# Designing a minibinder against a Pedobacter XRE family transcriptional regulator

The target is an XRE family transcriptional regulator from Pedobacter.

Target sequence: MAEWKNISSDKLDPTFAAIRSLFLDGTINKMYKLIDYNPTKVARLFSMSYKTYHEKLKQPWKFSSFHIMILARITGIDPEVINKIIQEEALTTLDKGIEAYKLKEQKFKELSVKKTVKKK

Starting binder: NPAHANETAEEFARRFVAEQKRRRAKKGPITKKVKREIFQDGMQAFAERFGPEHAREGDRLLRALLQ

In silico complex, binder last:
């Protein structure tokens, strides 16, 4: 992580240097805002179509760890800057997933109790 | 262009948006999609003209002009 902070700005592509500034100053506080900053070039960085890139910006937890690392590397920021944004965007979806798991576990417990009673 | 060498960031953004609207109006109405495209091109041009460290200023100016 320390090496990410030491990347010289004269080594950065101007597009990604601008994106770096916008991440660091909080202008990009949701991943979808990246669509405004040369999205064709970012999609190419990720080796994905523009359509796929656009859809993942709507659900940014669907970006791979590698996508987050390469974006962080080429912009010269700590990947945790990006990860924290994604984590905050994912909160509702995470809570829904946990609730769905809890309901499935309760249903499984109820089926197990019914089988035990039926045997007796 | 040397005519614009002393242009402020605000003057540059106004000129860029006006020129882009003029060019694109020849092809059809200025839709939300076209405004988004002008914004994306403007952010690139602004960073090239004034430096990428000033991207927040470019973002503010271009959004105000294209809302």
């Amino acid at each position: 992580m320390a090496e990410w902070k030491n990347i010289s700005s004269d080594k950065l592509d101007p597009t990604f240097a601008a994106i770096r500034s916008l991440f660091l100053d909080g202008t990009i506080n949701k991943m979808y805002k990246l669509i405004d900053y040369n999205p064709t070039k970012v999609a190419r960085l990720f080796s994905m179509s523009y359509k796929t890139y656009h859809e993942k910006l709507k659900q940014p937890w669907k970006f791979s760890s590698f996508h987050i690392m390469i974006l962080a590397r080429i912009t010269g920021i700590d990947p945790e800057v990006i990860n924290k944004i994604i984590q905050e965007e994912a909160l509702t979806t995470l809570d829904k997933g946990i609730e769905a798991y809890k309901l499935k576990e309760q249903k499984f417990k109820e089926l197990s109790v019914k089988k035990t009673v039926k045997k007796k | 262009n040397p005519a614009h060498a002393n242009e402020t960031a605000e003057e540059f953004a106004r000129r860029f948006v006006a020129e882009q609207k003029r060019r694109r109006a020849k092809k059809g109405p200025i839709t939300k999609k076209v405004k988004r495209e002008i914004f994306q091109d403007g952010m690139q041009a602004f960073a090239e003209r004034f430096g990428p460290e000033h991207a927040r200023e470019g973002d503010r100016l271009l959004r105000a002009l294209l809302q």

Every structure here, and every verdict on whether a swap strengthens, weakens or maintains binding, is computed rather than measured.

1. Does putting methionine in place of Phe39, valine in place of Gln44 and tyrosine in place of Asp59 render the starting binder less effective? Yes, it is predicted to be less effective. Originally, Phe39 rests against the target's Asp36 and Tyr37, while Gln44 and Asp59 hydrogen-bond to the target's Asn38 and Tyr37, respectively. Valine's side chain cannot make such a bond, but the variant has no reliable placement on the target, so the cause is uncertain. The starting binder remains the template, the best design so far and the basis for the next step.

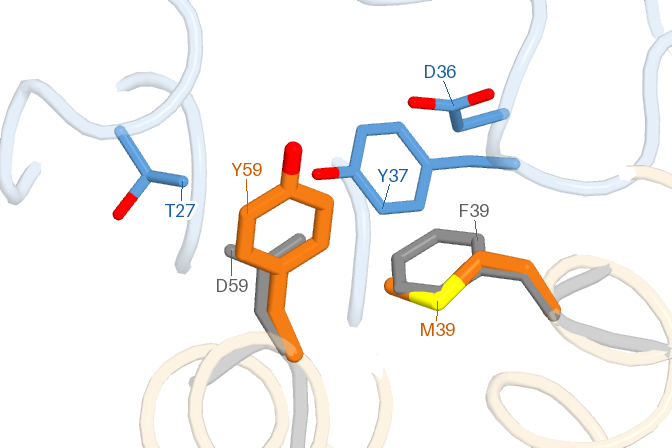
Tyrosine in place of Asp59 and methionine in place of Phe39, laid onto the template's pose, with old side chains gray, new ones orange and target Thr27, Asp36 and Tyr37 blue. Here and below, any dashes link polar atoms that lie close in one sampled model; a bond that most other predictions lack is treated as absent in the text.

2. Take glutamate in place of Gln44, glutamine in place of Glu53 and tyrosine in place of Arg63: better binder, worse binder, or equivalent? A worse binder, by prediction. The template's Arg63 forms a salt bridge with target Asp36 and a hydrogen bond with target Tyr37. Tyrosine lacks the charge for that bridge, a plausible cost, though no trustworthy complex emerges to separate the three swaps.

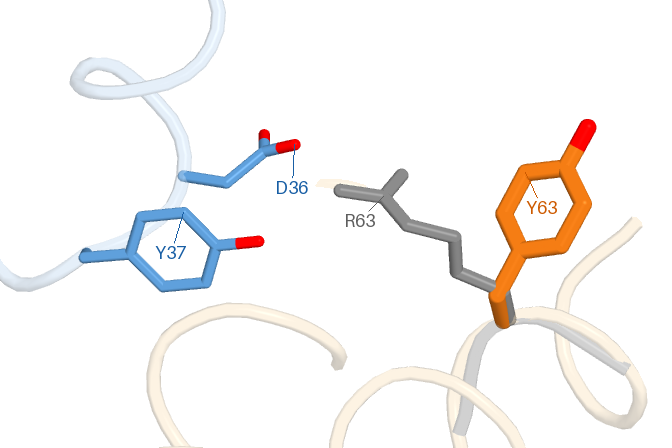
Tyrosine in place of Arg63, overlaid on the template's pose beside target Asp36 and Tyr37.

3. So if we introduce lysine in place of Phe39, phenylalanine in place of Met43 and valine in place of Pro52, does binding go down? Yes, predicted binding drops. In the template, Phe39 and Met43 both lean on target Tyr37, and Pro52 lies against target Ala17 and Ala18. A charge and a rigid ring may disturb the packing around that tyrosine, but where this variant sits is unresolved.

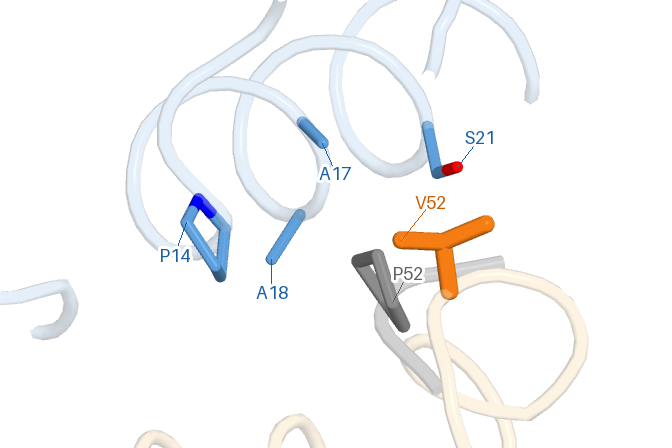
Valine in place of Pro52, laid onto the template's pose near target Pro14, Ala17, Ala18 and Ser21.

4. What's the likely effect of tyrosine in place of Gln40 and histidine in place of Asp59? Likely a loss in binding. Gln40 hydrogen-bonds to the backbone of target Ile35 while fitting against target Asp36 and Pro39, and Asp59 bonds to target Tyr37. The incoming rings can make hydrogen bonds too, but perhaps not with the same geometry; their contacts cannot be assigned with confidence.

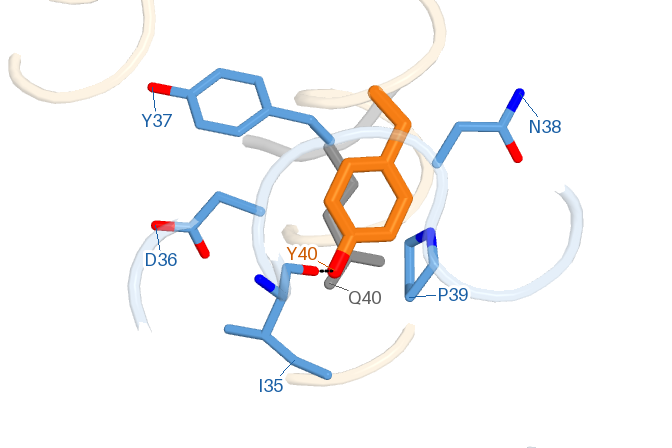
Tyrosine in place of Gln40, with the target stretch from Ile35 to Pro39.

5. Does putting threonine in place of Phe39, arginine in place of Gln40 and histidine in place of Glu53 sacrifice binding strength? Yes, computed strength is sacrificed. Glu53 only grazes target Ser21, whereas Phe39 and Gln40 together cover target Asp36 and its neighbours. Shrinking one and lengthening the other could spoil that fit, although there is no dependable bound structure to confirm it.

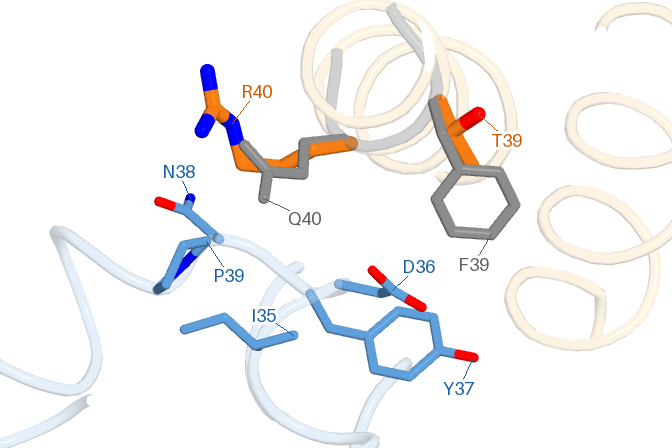
Arginine in place of Gln40 and threonine in place of Phe39, overlaid on the template's pose along target Ile35 to Pro39.

6. Do glycine in place of Pro52 and asparagine in place of Asp59 make the binder less effective? No, it is predicted to be far more effective. Pro52 lay against target Ala17 and Ala18 and made a backbone hydrogen bond to target Ser21. Gly52 only skims that surface, but the backbone of binder Glu53 takes over the bond, and binder Ala47 now meets target Pro14. Asn59 keeps the bond to target Tyr37, while binder Arg56 loses its salt bridge and hydrogen bond to target Asp25. A more flexible loop may let the helices settle differently, and a neutral amide may be easier to bury than a carboxylate, but neither swap is tested alone. Both enter the template.

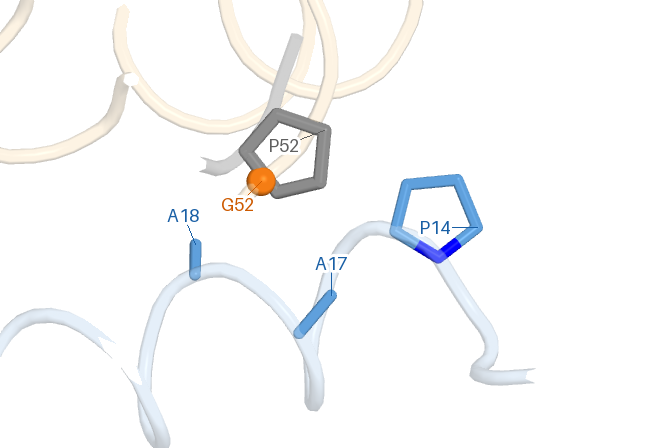
Glycine in place of Pro52, beside target Pro14, Ala17 and Ala18.

7. Consider lysine in place of Arg36, tyrosine in place of Phe39 and leucine in place of Met43: is the binder better, worse, or equivalent? Far worse, in the prediction, and without a clear binding position. Binder Arg36 only brushes target Asp36, but the other two residues press on target Tyr37. An added hydroxyl or a branched side chain may fit poorly there, however conservative the swaps look.

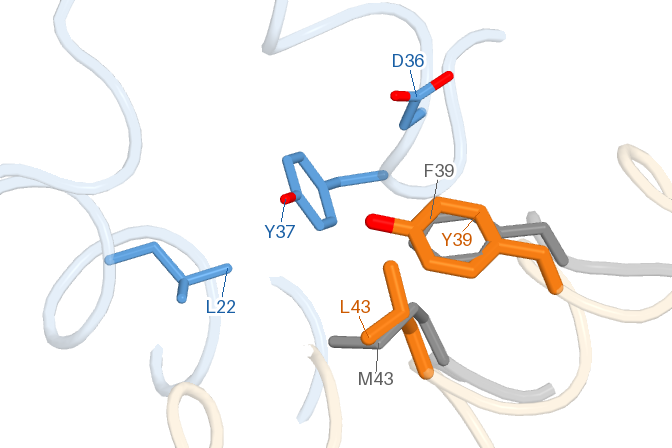
Tyrosine in place of Phe39 and leucine in place of Met43, with target Leu22, Asp36 and Tyr37.

8. If we put threonine in place of Gly52 and arginine in place of Glu53, does binding go down? Yes, modelled binding drops sharply. This binder loop holds target Ser21 through its backbone, so its shape probably matters. Branched threonine allows fewer backbone conformations than glycine, and arginine reverses a charge. Either could contribute, as the variant's placement is too uncertain to interpret.

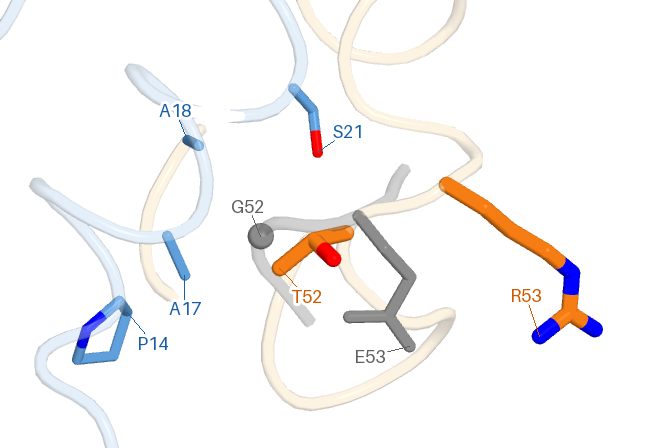
Threonine in place of Gly52 and arginine in place of Glu53, near target Pro14, Ala17, Ala18 and Ser21.

9. What should we expect from phenylalanine in place of Met43 and tryptophan in place of Ala47? Likely a large loss in binding. These residues sit one turn apart on the binder's second helix, touching target Tyr37 and Pro14, respectively. Two bulky rings may hold that helix away from the target, which would fit the absence of a convincing complex.

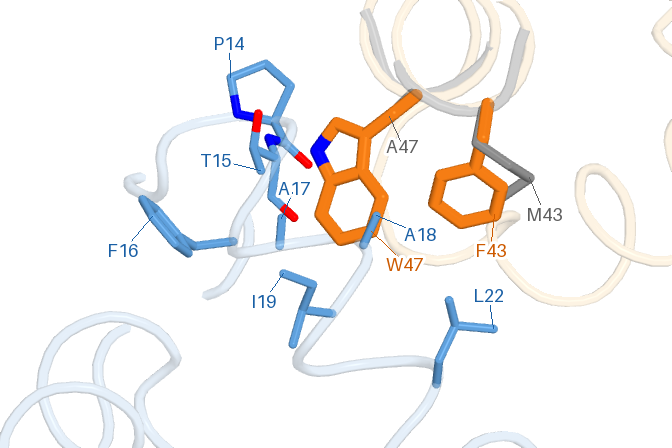
Tryptophan in place of Ala47 and phenylalanine in place of Met43, laid onto the template's pose by target Pro14 to Ile19 and Leu22.

10. Do valine in place of Ala47 and methionine in place of Glu53 cost binding strength? Yes, predicted strength falls. Val47 reaches target Ala18 as well as Pro14, and binder Arg36 gains a hydrogen bond to target Tyr32 and a salt bridge with target Asp36. However, Met53 lacks the backbone bond to target Ser21, and binder Glu48 no longer rests on target Pro14. The losses may outweigh the gains; new contacts alone do not guarantee a better design.

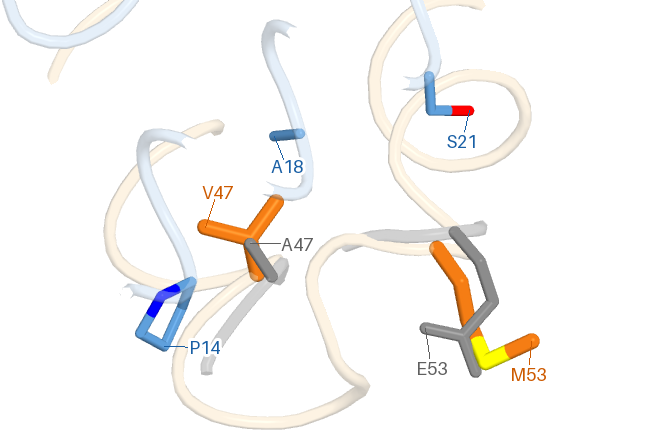
Valine in place of Ala47 and methionine in place of Glu53, with target Pro14, Ala18 and Ser21.

11. Is the binder less effective with glycine in place of Gln44, serine in place of Glu53 and phenylalanine in place of Ala55? Yes, it is computed to be far less effective. In the template, Gln44 hydrogen-bonds to target Thr15 and Asn38, and Ala55 nestles against target Ala18 and Leu22. Glycine removes the bonding side chain and tends to loosen helices, while phenylalanine may overfill alanine's space. Both ideas remain inferences, since the variant finds no definite seat.

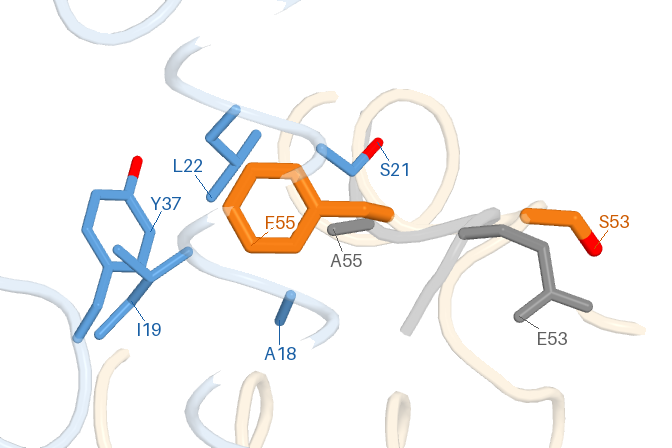
Phenylalanine in place of Ala55 and serine in place of Glu53, overlaid on the template's pose near target Ala18, Ser21, Leu22 and Tyr37.

12. Weigh lysine in place of Gln40 and aspartate in place of Gln44: better binder, worse binder, or equivalent? A much worse binder, as modelled. Lys40 still lies along target Asp36 and Pro39 but loses the bond to the backbone of target Ile35. The shorter Asp44 touches and bonds to target Asn38 but no longer bonds to target Thr15. This suggests that glutamine's reach and neutral amide matter at one or both positions.

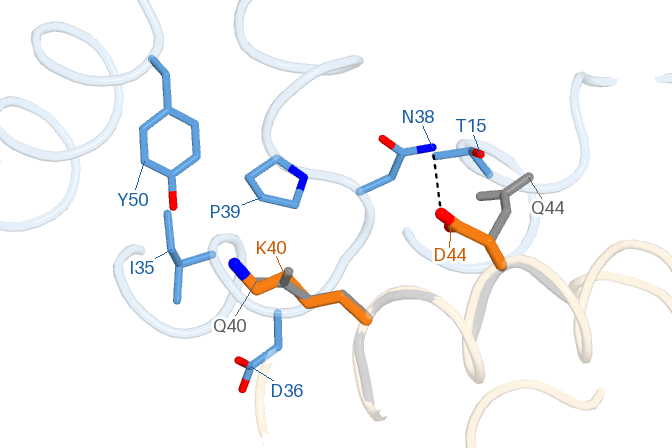
Lysine in place of Gln40 and aspartate in place of Gln44, with target Thr15, Ile35, Asp36, Asn38 and Pro39.

13. So with alanine in place of Met43, isoleucine in place of Glu53 and serine in place of Ala55, does binding go down? Yes, it is expected to drop steeply. Alanine probably cannot reach target Tyr37 as Met43 does, and serine would bring a polar hydroxyl to the target's nonpolar Ala18 and Leu22. Weaker hydrophobic packing is a reasonable guess, though the new arrangement is undetermined.

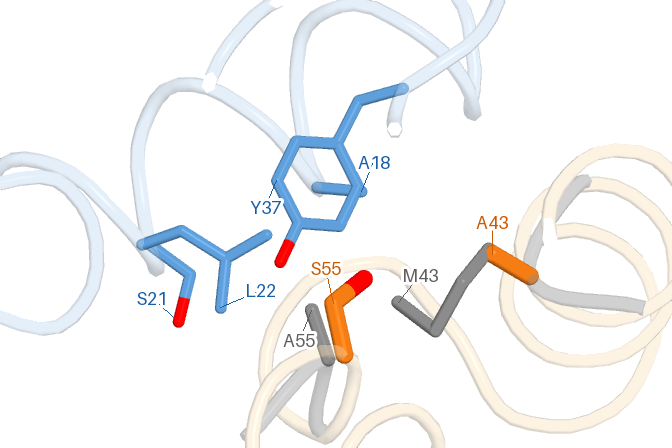
Serine in place of Ala55 and alanine in place of Met43, laid onto the template's pose beside target Ala18, Ser21, Leu22 and Tyr37.

14. What's the likely effect of histidine in place of Arg36 and serine in place of Glu48? Likely a large loss in binding. His36 gains a hydrogen bond to target Asp36, which arginine hardly reached, but Ser48 keeps little of glutamate's contact with target Pro14. Two bonds also disappear elsewhere: binder Gln44 to target Thr15, and the backbone of binder Glu53 to target Ser21. The cost may come from loosening the hold along this target helix.

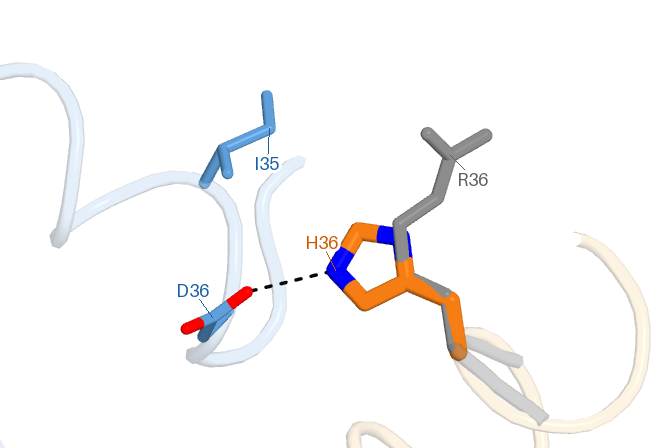
Histidine in place of binder Arg36, beside target Ile35 and Asp36.

15. Do threonine in place of Gln44 and tryptophan in place of Asn59 sacrifice binding strength? Yes, a great deal of predicted strength. Thr44 loses the bonds to target Thr15 and Asn38, and Trp59 leans on target Thr27 instead of bonding to target Tyr37. Binder Arg56 regains its salt bridge with target Asp25, but binder Arg63 loses its bridge with target Asp36. The binder's Phe39 and Gln40 also slip off target Tyr37 and Pro39, respectively, suggesting a shift away from this central patch.

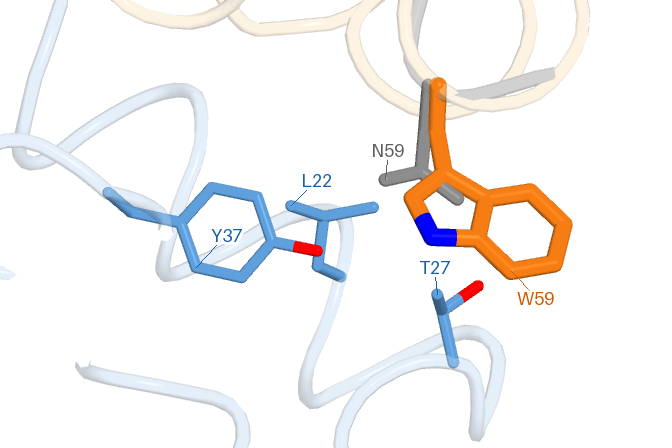
Tryptophan in place of Asn59, with target Leu22, Thr27 and Tyr37.

16. Do proline in place of Ala9, lysine in place of His54 and phenylalanine in place of Leu62 render the binder less effective? No, it is predicted to be more effective. The swaps lie in the binder's first helix, the loop before its third helix, and that third helix, respectively. None of these positions touches the target consistently before or after, so contacts do not explain the gain. An effect on the binder's own fold is possible, and all three swaps join the template.

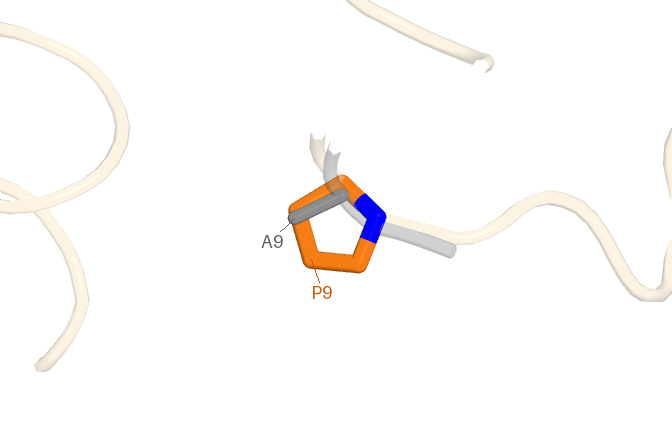
Proline in place of Ala9, with no target residue near enough to be drawn.

17. Evaluate asparagine in place of Phe39 and tryptophan in place of Gln40: better binder, worse binder, or equivalent? A far worse binder, by computation, so the template stands. Asparagine removes the ring that rests on target Asp36 and Tyr37, and tryptophan replaces the amide that bonds to the backbone of target Ile35. An aromatic ring one position along apparently does not compensate, though no reliable complex shows why.

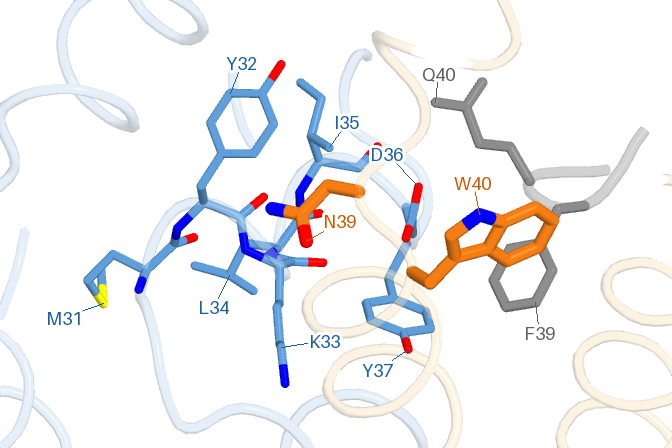
Tryptophan in place of Gln40 and asparagine in place of Phe39, overlaid on the template's pose along target Met31 to Tyr37.

The best design overall is the template from step 16, carrying Gly52 and Asn59 from step 6 together with Pro9, Lys54 and Phe62. It is predicted to bind far better than the starting binder, and its interface is modelled with confidence.

Final binder: NPAHANETPEEFARRFVAEQKRRRAKKGPITKKVKREIFQDGMQAFAERFGGEKAREGNRLFRALLQ

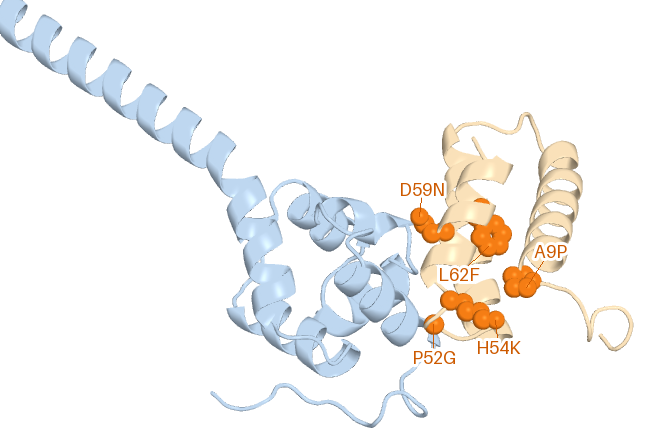
The whole final complex, with the target pale blue, the binder pale orange and side chains that differ from the start as orange spheres.

What, then, does this target want from a binder? Around the target's Ile35 to Pro39, the predictions favor hydrophobic packing bordered by well-placed polar groups. The binder's aromatic Phe39 and flexible Met43 lie against target Tyr37, to which the small amide of Asn59 hydrogen-bonds. Positively charged Arg63 bonds to that same tyrosine and pairs with target Asp36. Glutamines suit binder positions 40 and 44, the first reaching the backbone of target Ile35 and the second linking target Thr15 and Asn38.

Along the target helix from Pro14 to Asp25, the predictions favor a close fit with small binder residues: Ala47 on target Pro14, Ala55 on target Ala18 and Leu22, and Gly52 in a loop whose backbone bonds to target Ser21. The binder's longer Glu48 and Arg56 rest on target Pro14 and Asp25, and a salt bridge to the latter appears dispensable.

The predictions disfavor designs that enlarge those small residues, put rings at binder positions 40 or 59, shorten Gln44, or replace Phe39, Met43 or Arg63. Because every step combines swaps, these preferences for individual positions remain inferences.